Editing a minibinder against a B30.2/SPRY domain

The target is a B30.2/SPRY domain-containing protein from Characoidei, or possibly one domain of it.

Target sequence: MWFCYNELRRAMWGEGGGGDVNSVNAWVQFIACPLTLDPNTAHPNLSISDDNTKMTVSSIKIKKKNVSAQRFDRWAQVLCKEDLRGGRFYWEVEWSGMGAFIGVVREDFPRNGAGLQCGLGRNPNSWCLQCSNTTHYVWHNNNQIVIPAKVVTPRIGLCLDHTAGRLEFYAVSDKMTLLYSFSLEKGRYFYPAFGLGLDLQLHSSIRIPRLENS

Starting binder: DLKKVVKALRKQIKKILKKYKKKGKKNYSDDDKFSVKLLESFAEAFEAVEKLDDPEELDIIKFYLPMVYNDYQAILKAAEGGELDKKKYKKVLS

This is the structural model for those sequences.
């Protein structure tokens, strides 16, 4: 937590606090989120492990029978249990393999079906970073924006600021590099959400590392 | 057209693997061993896609493939040139 706050502060505002203690106190208002994956929402081909903090794509195909209405049934996606309402939130996600989709969805995001309305970043109700080993992209409303490949890291930081109406993605290493900033509609709340590309990203994983708490 | 693209990718992998076979396992570096394992893993994934016949699942993969295609091409070209960065892709097999 404290390491991430300090790196986020440097990445977003630089080190230009001018020795103002109130500027440092503003940064402690970002709450490190102890996020967990919600298995009840997970596509059947996603294996959830490590106390609901890790997901991988399973090669075992699940028959259509007994798929809960709460689950993504076509898109290999999952929501976190925690919804993010008001205030400022920071969390980190580690991905491995061929890539991952990391982002947020609005509170009423649909889960059933193969249509674009259920795909992370494919509609106006979701925003995501697509991570790969060569290039990162962001997606919103089925629009793709290419992020230069200079900063490709396995650790991604997300900052959701409801007051500013912003969602920001960072590449996290020994420093934090801003990848992209979305404007969000104020007065809404969001679920963190993750996706993998089915058979094209077998053995890929997404993990929610535990951040230090005070 | 999805399966046509996937078949072309698998064909490209087979050509590269044939070059490694000519070199011989005795002469593989650690990077060569990694490249062969990685390419075999990709071939298995693409074979699984070729065998899919559910139209809705194929439609979703049709959206995903363009998103990862350039990454696959970069890896295949690096492996063909013997310049694959093992550290960059090690997690794909872990």
């Amino acid at each position: 937590m404290w390491f991430c706050y300090n790196e986020l502060r440097r990445a977003m505002w630089g080190e230009g606090g001018g020795g103002d203690v109130n500027s440092v106190n503003a940064w402690v208002q970002f709450i490190a989120c102890p996020l967990t994956l919600d298995p009840n929402t997970a596509h059947p081909n996603l294996s959830i492990s490590d106390d609901n903090t890790k997901m991988t794509v399973s090669s075992i195909k699940i028959k259509k029978k007994n798929v809960s209405a709460q689950r993504f049934d076509r898109w290999a996606q999952v929501l976190c249990k925690e919804d993010l309402r008001g205030g400022r939130f920071y969390w980190e996600v580690e991905w491995s393999g061929m890539g991952a989709f990391i982002g947020v969805v609005r509170e009423d995001f649909p889960r059933n079906g193969a249509g674009l309305q259920c795909g992370l970043g494919r509609n106006p109700n979701s925003w995501c970073l697509q991570c790969s080993n060569t290039t990162h992209y962001v997606w919103h409303n089925n629009n793709q924006i290419v992020i230069p490949a200079k900063v490709v890291t396995p650790r991604i930081g997300l900052c959701l600021d409801h007051t500013a109406g912003r969602l920001e993605f960072y590449a996290v290493s020994d420093k934090m590099t801003l990848l992209y900033s979305f404007s969000l509609e104020k007065g809404r709340y969001f679920y963190p959400a993750f996706g993998l590309g089915l058979d094209l990203q077998l053995h890929s994983s997404i993990r929610i590392p535990r951040l230090e708490n005070s | 057209d999805l399966k046509k693209v996937v078949k072309a990718l698998r064909k490209q992998i087979k050509k590269i693997l044939k070059k490694y076979k000519k070199k011989g396992k005795k002469n593989y570096s650690d990077d060569d061993k990694f490249s062969v394992k990685l390419l075999e893993s990709f071939a298995e994934a693409f074979e699984a896609v070729e065998k899919l016949d559910d139209p809705e699942e194929l439609d979703i993969i049709k959206f995903y493939l363009p998103m990862v295609y350039n990454d696959y091409q970069a890896i295949l070209k690096a492996a063909e040139g013997g310049e694959l960065d093992k550290k960059k892709y090690k997690k794909v097999l872990s």

All structures and binding effects here come from computation rather than measurement.

Round 1. Q: Binder D59, on helix 3, has no steady contact with the target. Is the interaction likely to be reinforced by D59E? A: No, it is predicted to stay much as it is, so the starting design remains the baseline. Glutamate keeps the charge and adds reach, but it finds no steady partner either.

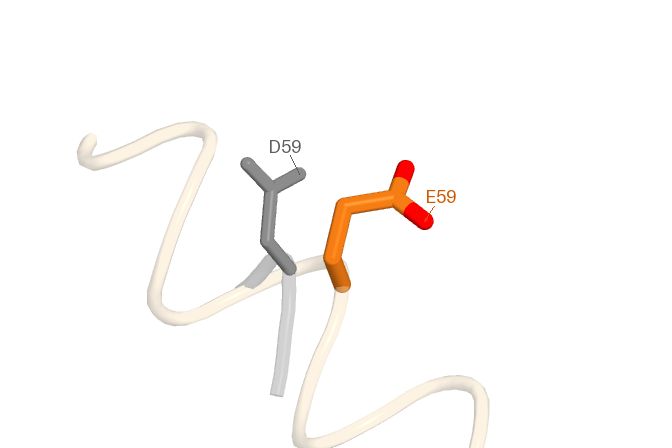
D59E, with the old side chain in gray and the new one in orange; target residues, blue in close-ups, are too distant to appear here. Dashes in these pictures mark polar contacts in a single prediction; the discussion ignores those that don't recur across predictions.

Round 2. Q: Binder D71 lies against target M98 and S132 and hydrogen-bonds to N133 and T134. What is the expected binding outcome of D71E? A: Probably unchanged binding, and D71 stays. The longer acid touches only target N133, keeping a hydrogen bond there. The exact polar network seems negotiable.

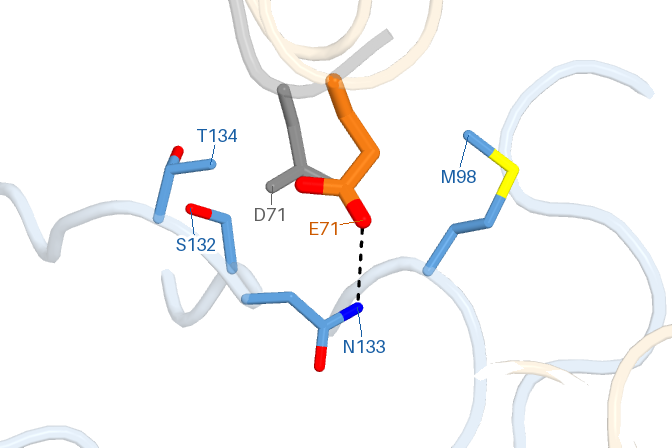
D71E with target M98, S132, N133 and T134.

Round 3. Q: Binder I60, on helix 3, rests on target R74, W75 and A114. Compare the I60V variant with the baseline: which is predicted to bind more tightly? A: The variant, which becomes the baseline. Valine, one carbon smaller, keeps only the R74 contact, while binder F42 reaches target L202 and binder D71 hydrogen-bonds to target Y137. The smaller side chain may let the helix settle more comfortably.

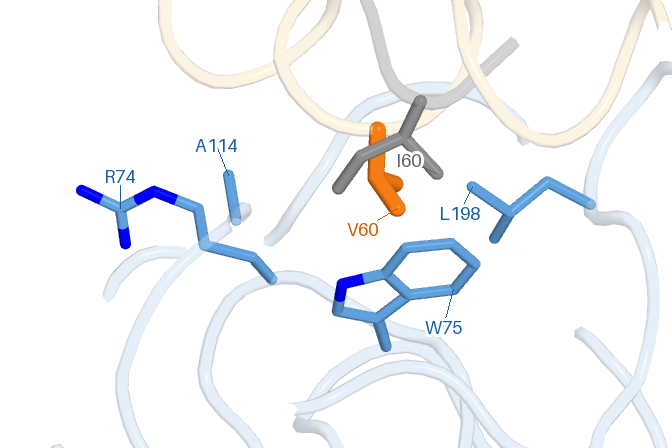
I60V with target R74, W75, A114 and L198.

Round 4. Q: Binder V60 leans on target R74. Could V60F boost affinity for the target? A: No, predicted binding falls sharply, and valine stays. The variant has no reliable docked position. Together with round 3, this suggests a spot with little spare room, where an aromatic ring is too bulky.

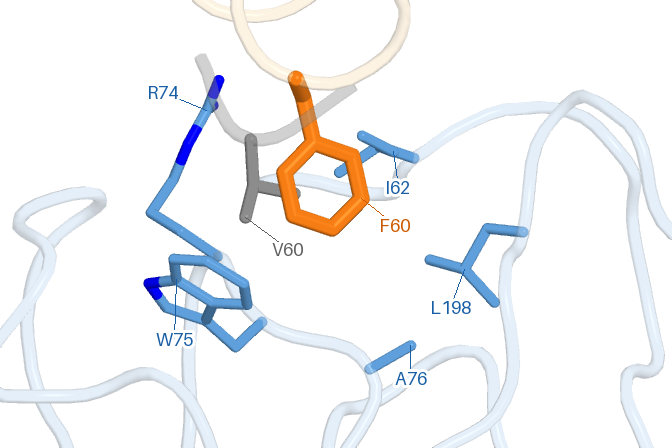
V60F with target I62, R74, W75, A76 and L198.

Round 5. Q: Binder A48, on helix 2, makes no lasting target contact. Statement: A48S would impair recognition of the target. True? A: Not true; recognition is predicted to hold about steady, and the baseline stands. Serine only grazes target D199, so its hydroxyl apparently has little to offer.

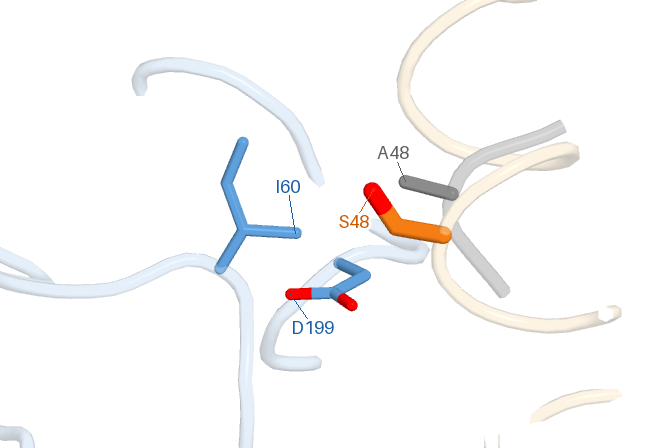
A48S with target I60 and D199.

Round 6. Q: Binder V49 brushes target D199 and L200, while binder E56 forms salt bridges with target K64 and R74. Is the interaction likely to be reinforced by V49T with E56G? A: No, it is predicted to be undermined, and both edits are dropped. T49 gains a hydrogen bond to target D199, but G56 loses both salt bridges. Glycine can also loosen a helix, though the paired edits leave the cause open.

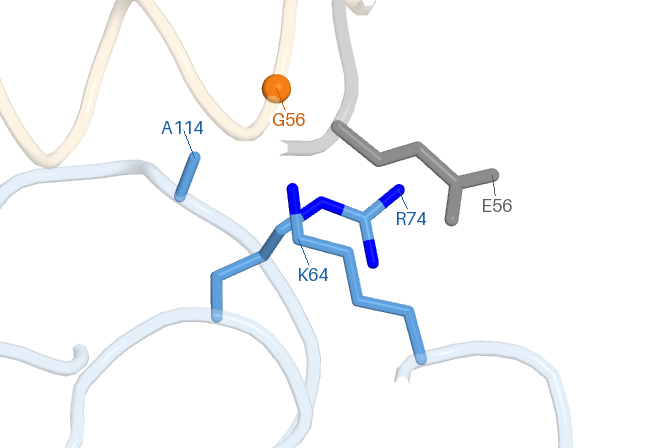
E56G with target K64, R74 and A114.

Round 7. Q: Binder E56, near the start of helix 3, still pairs with target K64 and R74. What is the expected binding outcome of E56P? A: Probably unchanged binding, so E56 stays. Proline, often tolerated in a helix's first turn, only skims R74. The salt bridges therefore look dispensable, and the previous round's decline may owe more to glycine's flexibility or to V49T.

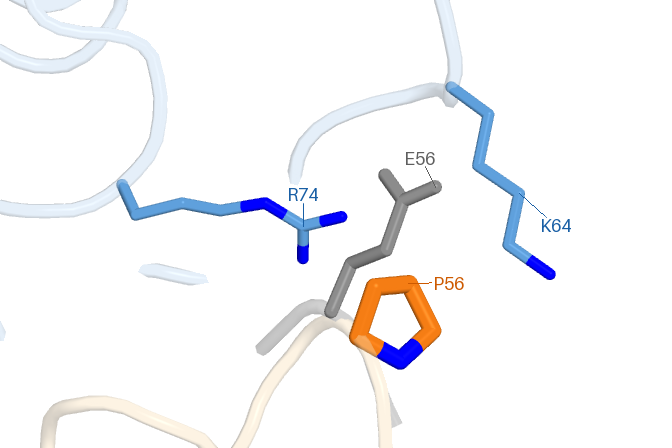
E56P with target K64 and R74.

Round 8. Q: Binder Y64 nestles against target W75, F101, G197 and L198 and hydrogen-bonds to the backbone of A76 and L196. Compare the Y64L variant with the baseline: which is predicted to bind more tightly? A: The baseline, by a wide margin. The variant cannot be placed on the target with confidence. Leucine is hydrophobic but lacks the flat ring and the hydroxyl, which probably anchor the helix in this pocket.

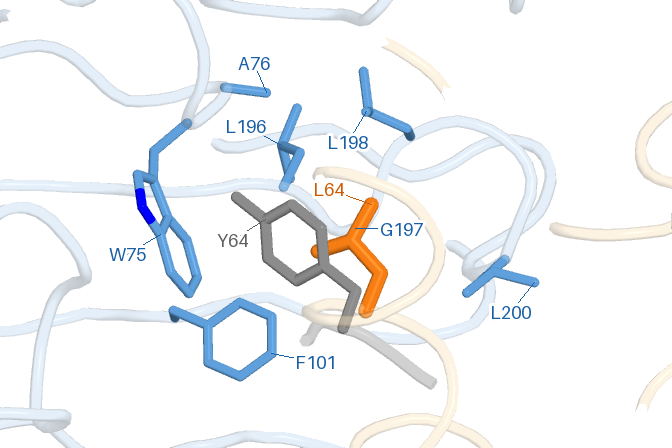
Y64L laid onto the earlier pose, with target W75, A76, F101 and L196.

Round 9. Q: Binder E57 touches target I62 and hydrogen-bonds to its backbone; binder K91, on helix 4, lightly brushes target S96, G97, P154 and H203. Could E57R with K91P boost affinity? A: Yes, predicted binding improves, and both edits enter the baseline. The binder shifts position. R57 forms a salt bridge with target D199, hydrogen-bonds to the S59 backbone and lies along N45 and L198, while P91 has no steady contact. Arginine's charge and reach offer a plausible explanation, but neither edit is tested alone.

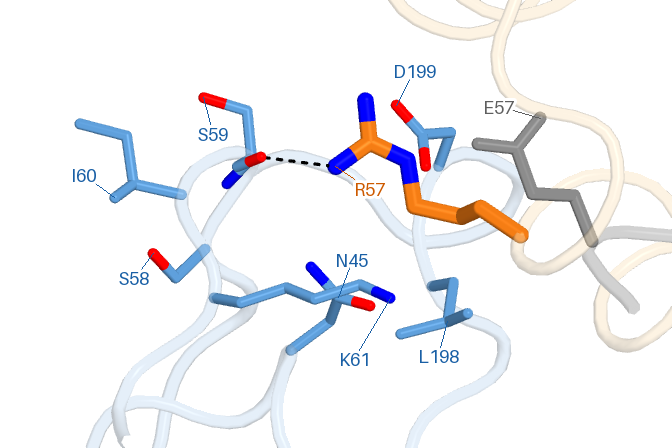
E57R with target N45, S59, L198 and D199.

Round 10. Q: Binder A48 just reaches target D199 and L202, and binder R57 engages target N45, S59, L198 and D199. Statement: A48Y with R57T would impair recognition. True? A: True, recognition is predicted to suffer, and neither edit is kept. The binder moves, with Y48 meeting target K61 and I62, and T57 touching only I62. Losing the D199 salt bridge may be the cost, or tyrosine's bulk may displace the binder.

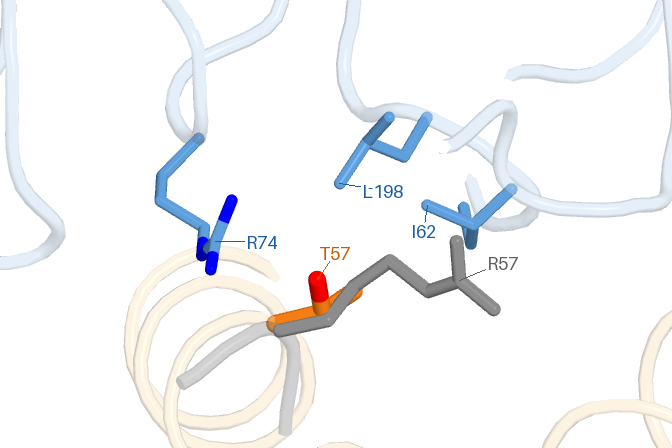
R57T, with the old binder laid onto the new pose, beside target I62, R74 and L198.

Round 11. Q: Binder V68 sits in loose contact with target F101, Q130, L200 and Q201. Is the interaction likely to be reinforced by V68K? A: No, it is predicted to be severely undermined, so V68 stays. Lysine gains a salt bridge with target D199, but the pose changes and binder V60 and I61 lose target L198. A long, charged side chain probably cannot fit where the compact valine sits.

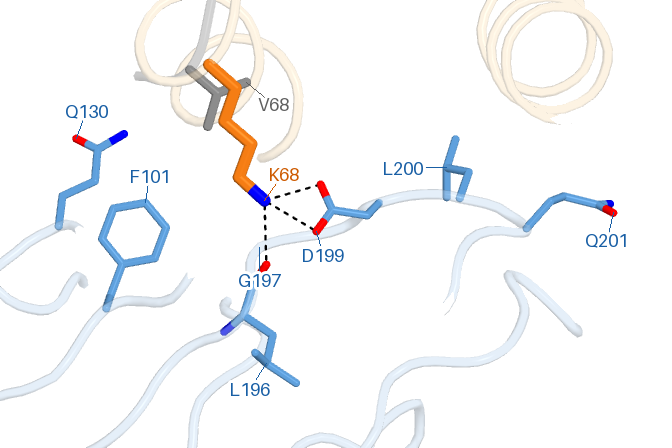
V68K with target F101, Q130, D199, L200 and Q201.

Round 12. Q: Binder E56 now only grazes target K61, while binder Y64 contacts target W75, A76, F101 and G197 and hydrogen-bonds to the A76 backbone. What is the expected binding outcome of E56M with Y64F? A: Probably greatly diminished binding, and the baseline holds. No dependable pose emerges. Since position 56 tolerated proline earlier, the missing tyrosine hydroxyl is the likelier cause, although Y64F is not isolated.

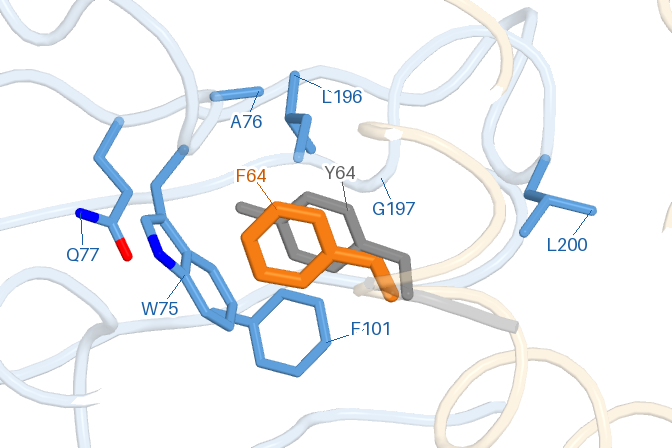
Y64F laid onto the earlier pose, with target W75, A76, Q77 and F101.

Round 13. Q: Binder Y64 occupies its pocket by target W75, A76 and F101, and binder V68 lightly touches target F101, Q130, L200 and Q201. Compare the variant carrying Y64T and V68S with the baseline: which is predicted to bind more tightly? A: The baseline, by far. In an altered pose, T64 touches W75 and F101 without the backbone hydrogen bond, and S68 has no steady contact. Two small polar residues probably leave the centre of the interface underfilled; their separate shares are unknown.

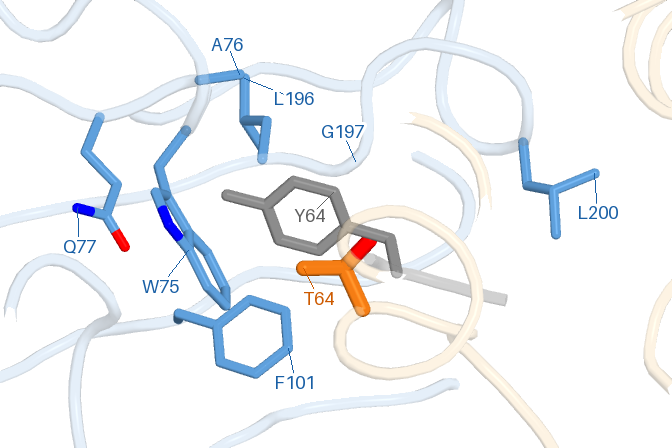
Y64T with target W75, A76, F101 and G197.

Round 14. Q: Binder K88, on helix 4, makes only glancing contact with target V152. Could K88T boost affinity? A: No, binding is predicted to stay level, and K88 is retained. Threonine just brushes V152 and T153. At this edge of the interface, length and charge seem to matter little.

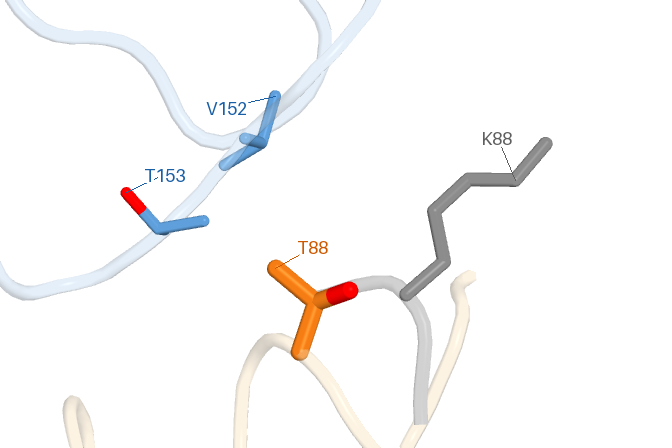
K88T, with the old binder laid onto the new pose, beside target V152 and T153.

Round 15. Q: Binder L93, near the C-terminus, rests against target H203. Statement: L93F would impair recognition. True? A: Not true; recognition is predicted to improve, and F93 joins the baseline. It still meets H203, while binder F42 and A45 regain target L202. An aromatic face may suit the histidine ring better, though the contacts alone do not establish this.

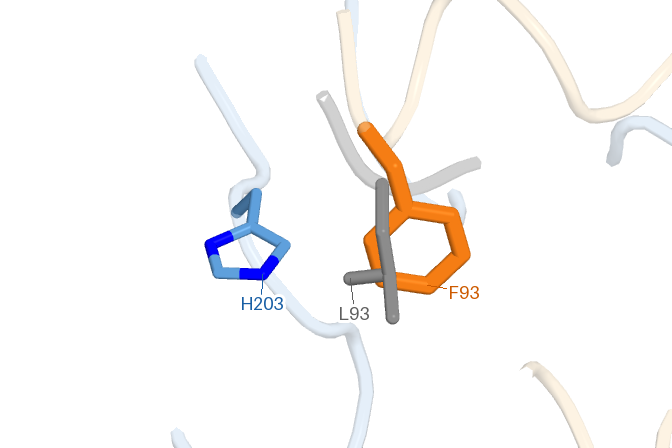
L93F, with the old binder laid onto the new pose, beside target H203.

Round 16. Q: Binder L65, midway along helix 3, lies against target L200. Is the interaction likely to be reinforced by L65P? A: No, it is predicted to be badly undermined, and leucine stays. P65 has no steady target contact, and the binder shifts, losing target L202. Proline removes a hydrophobic contact and probably kinks the main binding helix.

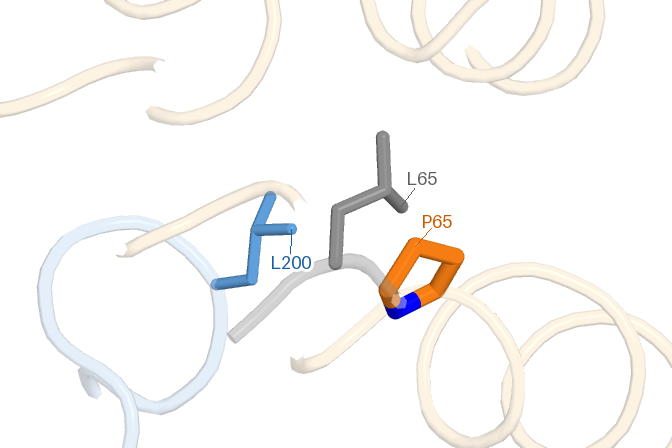
L65P with target L200.

The best design is the baseline from round 15, carrying I60V, E57R, K91P and L93F. It is predicted to bind far better than the starting design, with a confidently modelled interface.

Final binder: DLKKVVKALRKQIKKILKKYKKKGKKNYSDDDKFSVKLLESFAEAFEAVEKLDDPERLDVIKFYLPMVYNDYQAILKAAEGGELDKKKYKPVFS

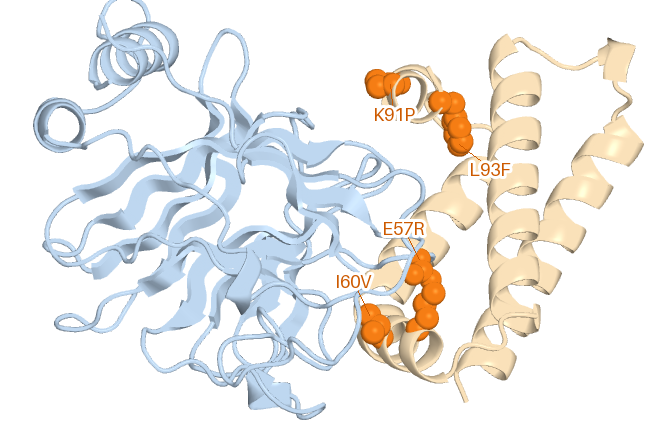
The final complex, with the target pale blue, the binder pale orange and the side chains that differ from the start as orange spheres.

The predictions favor an unbroken helix 3 with tyrosine at binder position 64, its ring against target W75 and F101 and its hydroxyl within reach of the A76 backbone. Around it they favor a small hydrophobic residue at 60, a compact nonpolar one at 68, and leucine at 65 against target L200. Binder F63 and M67, never edited, extend the modelled interface over target W75, F101 and W139.

Toward the edges, the predictions favor phenylalanine at 93 beside target H203 and arginine at 57 facing target D199, although R57's gain comes only together with P91. Binder positions 59, 71 and 88 tolerate the edits tried, as do 48 with serine and 56 with proline. The things to avoid are replacing Y64, adding bulk at 60, placing a long charged residue at 68 and putting proline in mid-helix. A new salt bridge or hydrogen bond is no guarantee of better predicted binding, especially when it disturbs the central packing.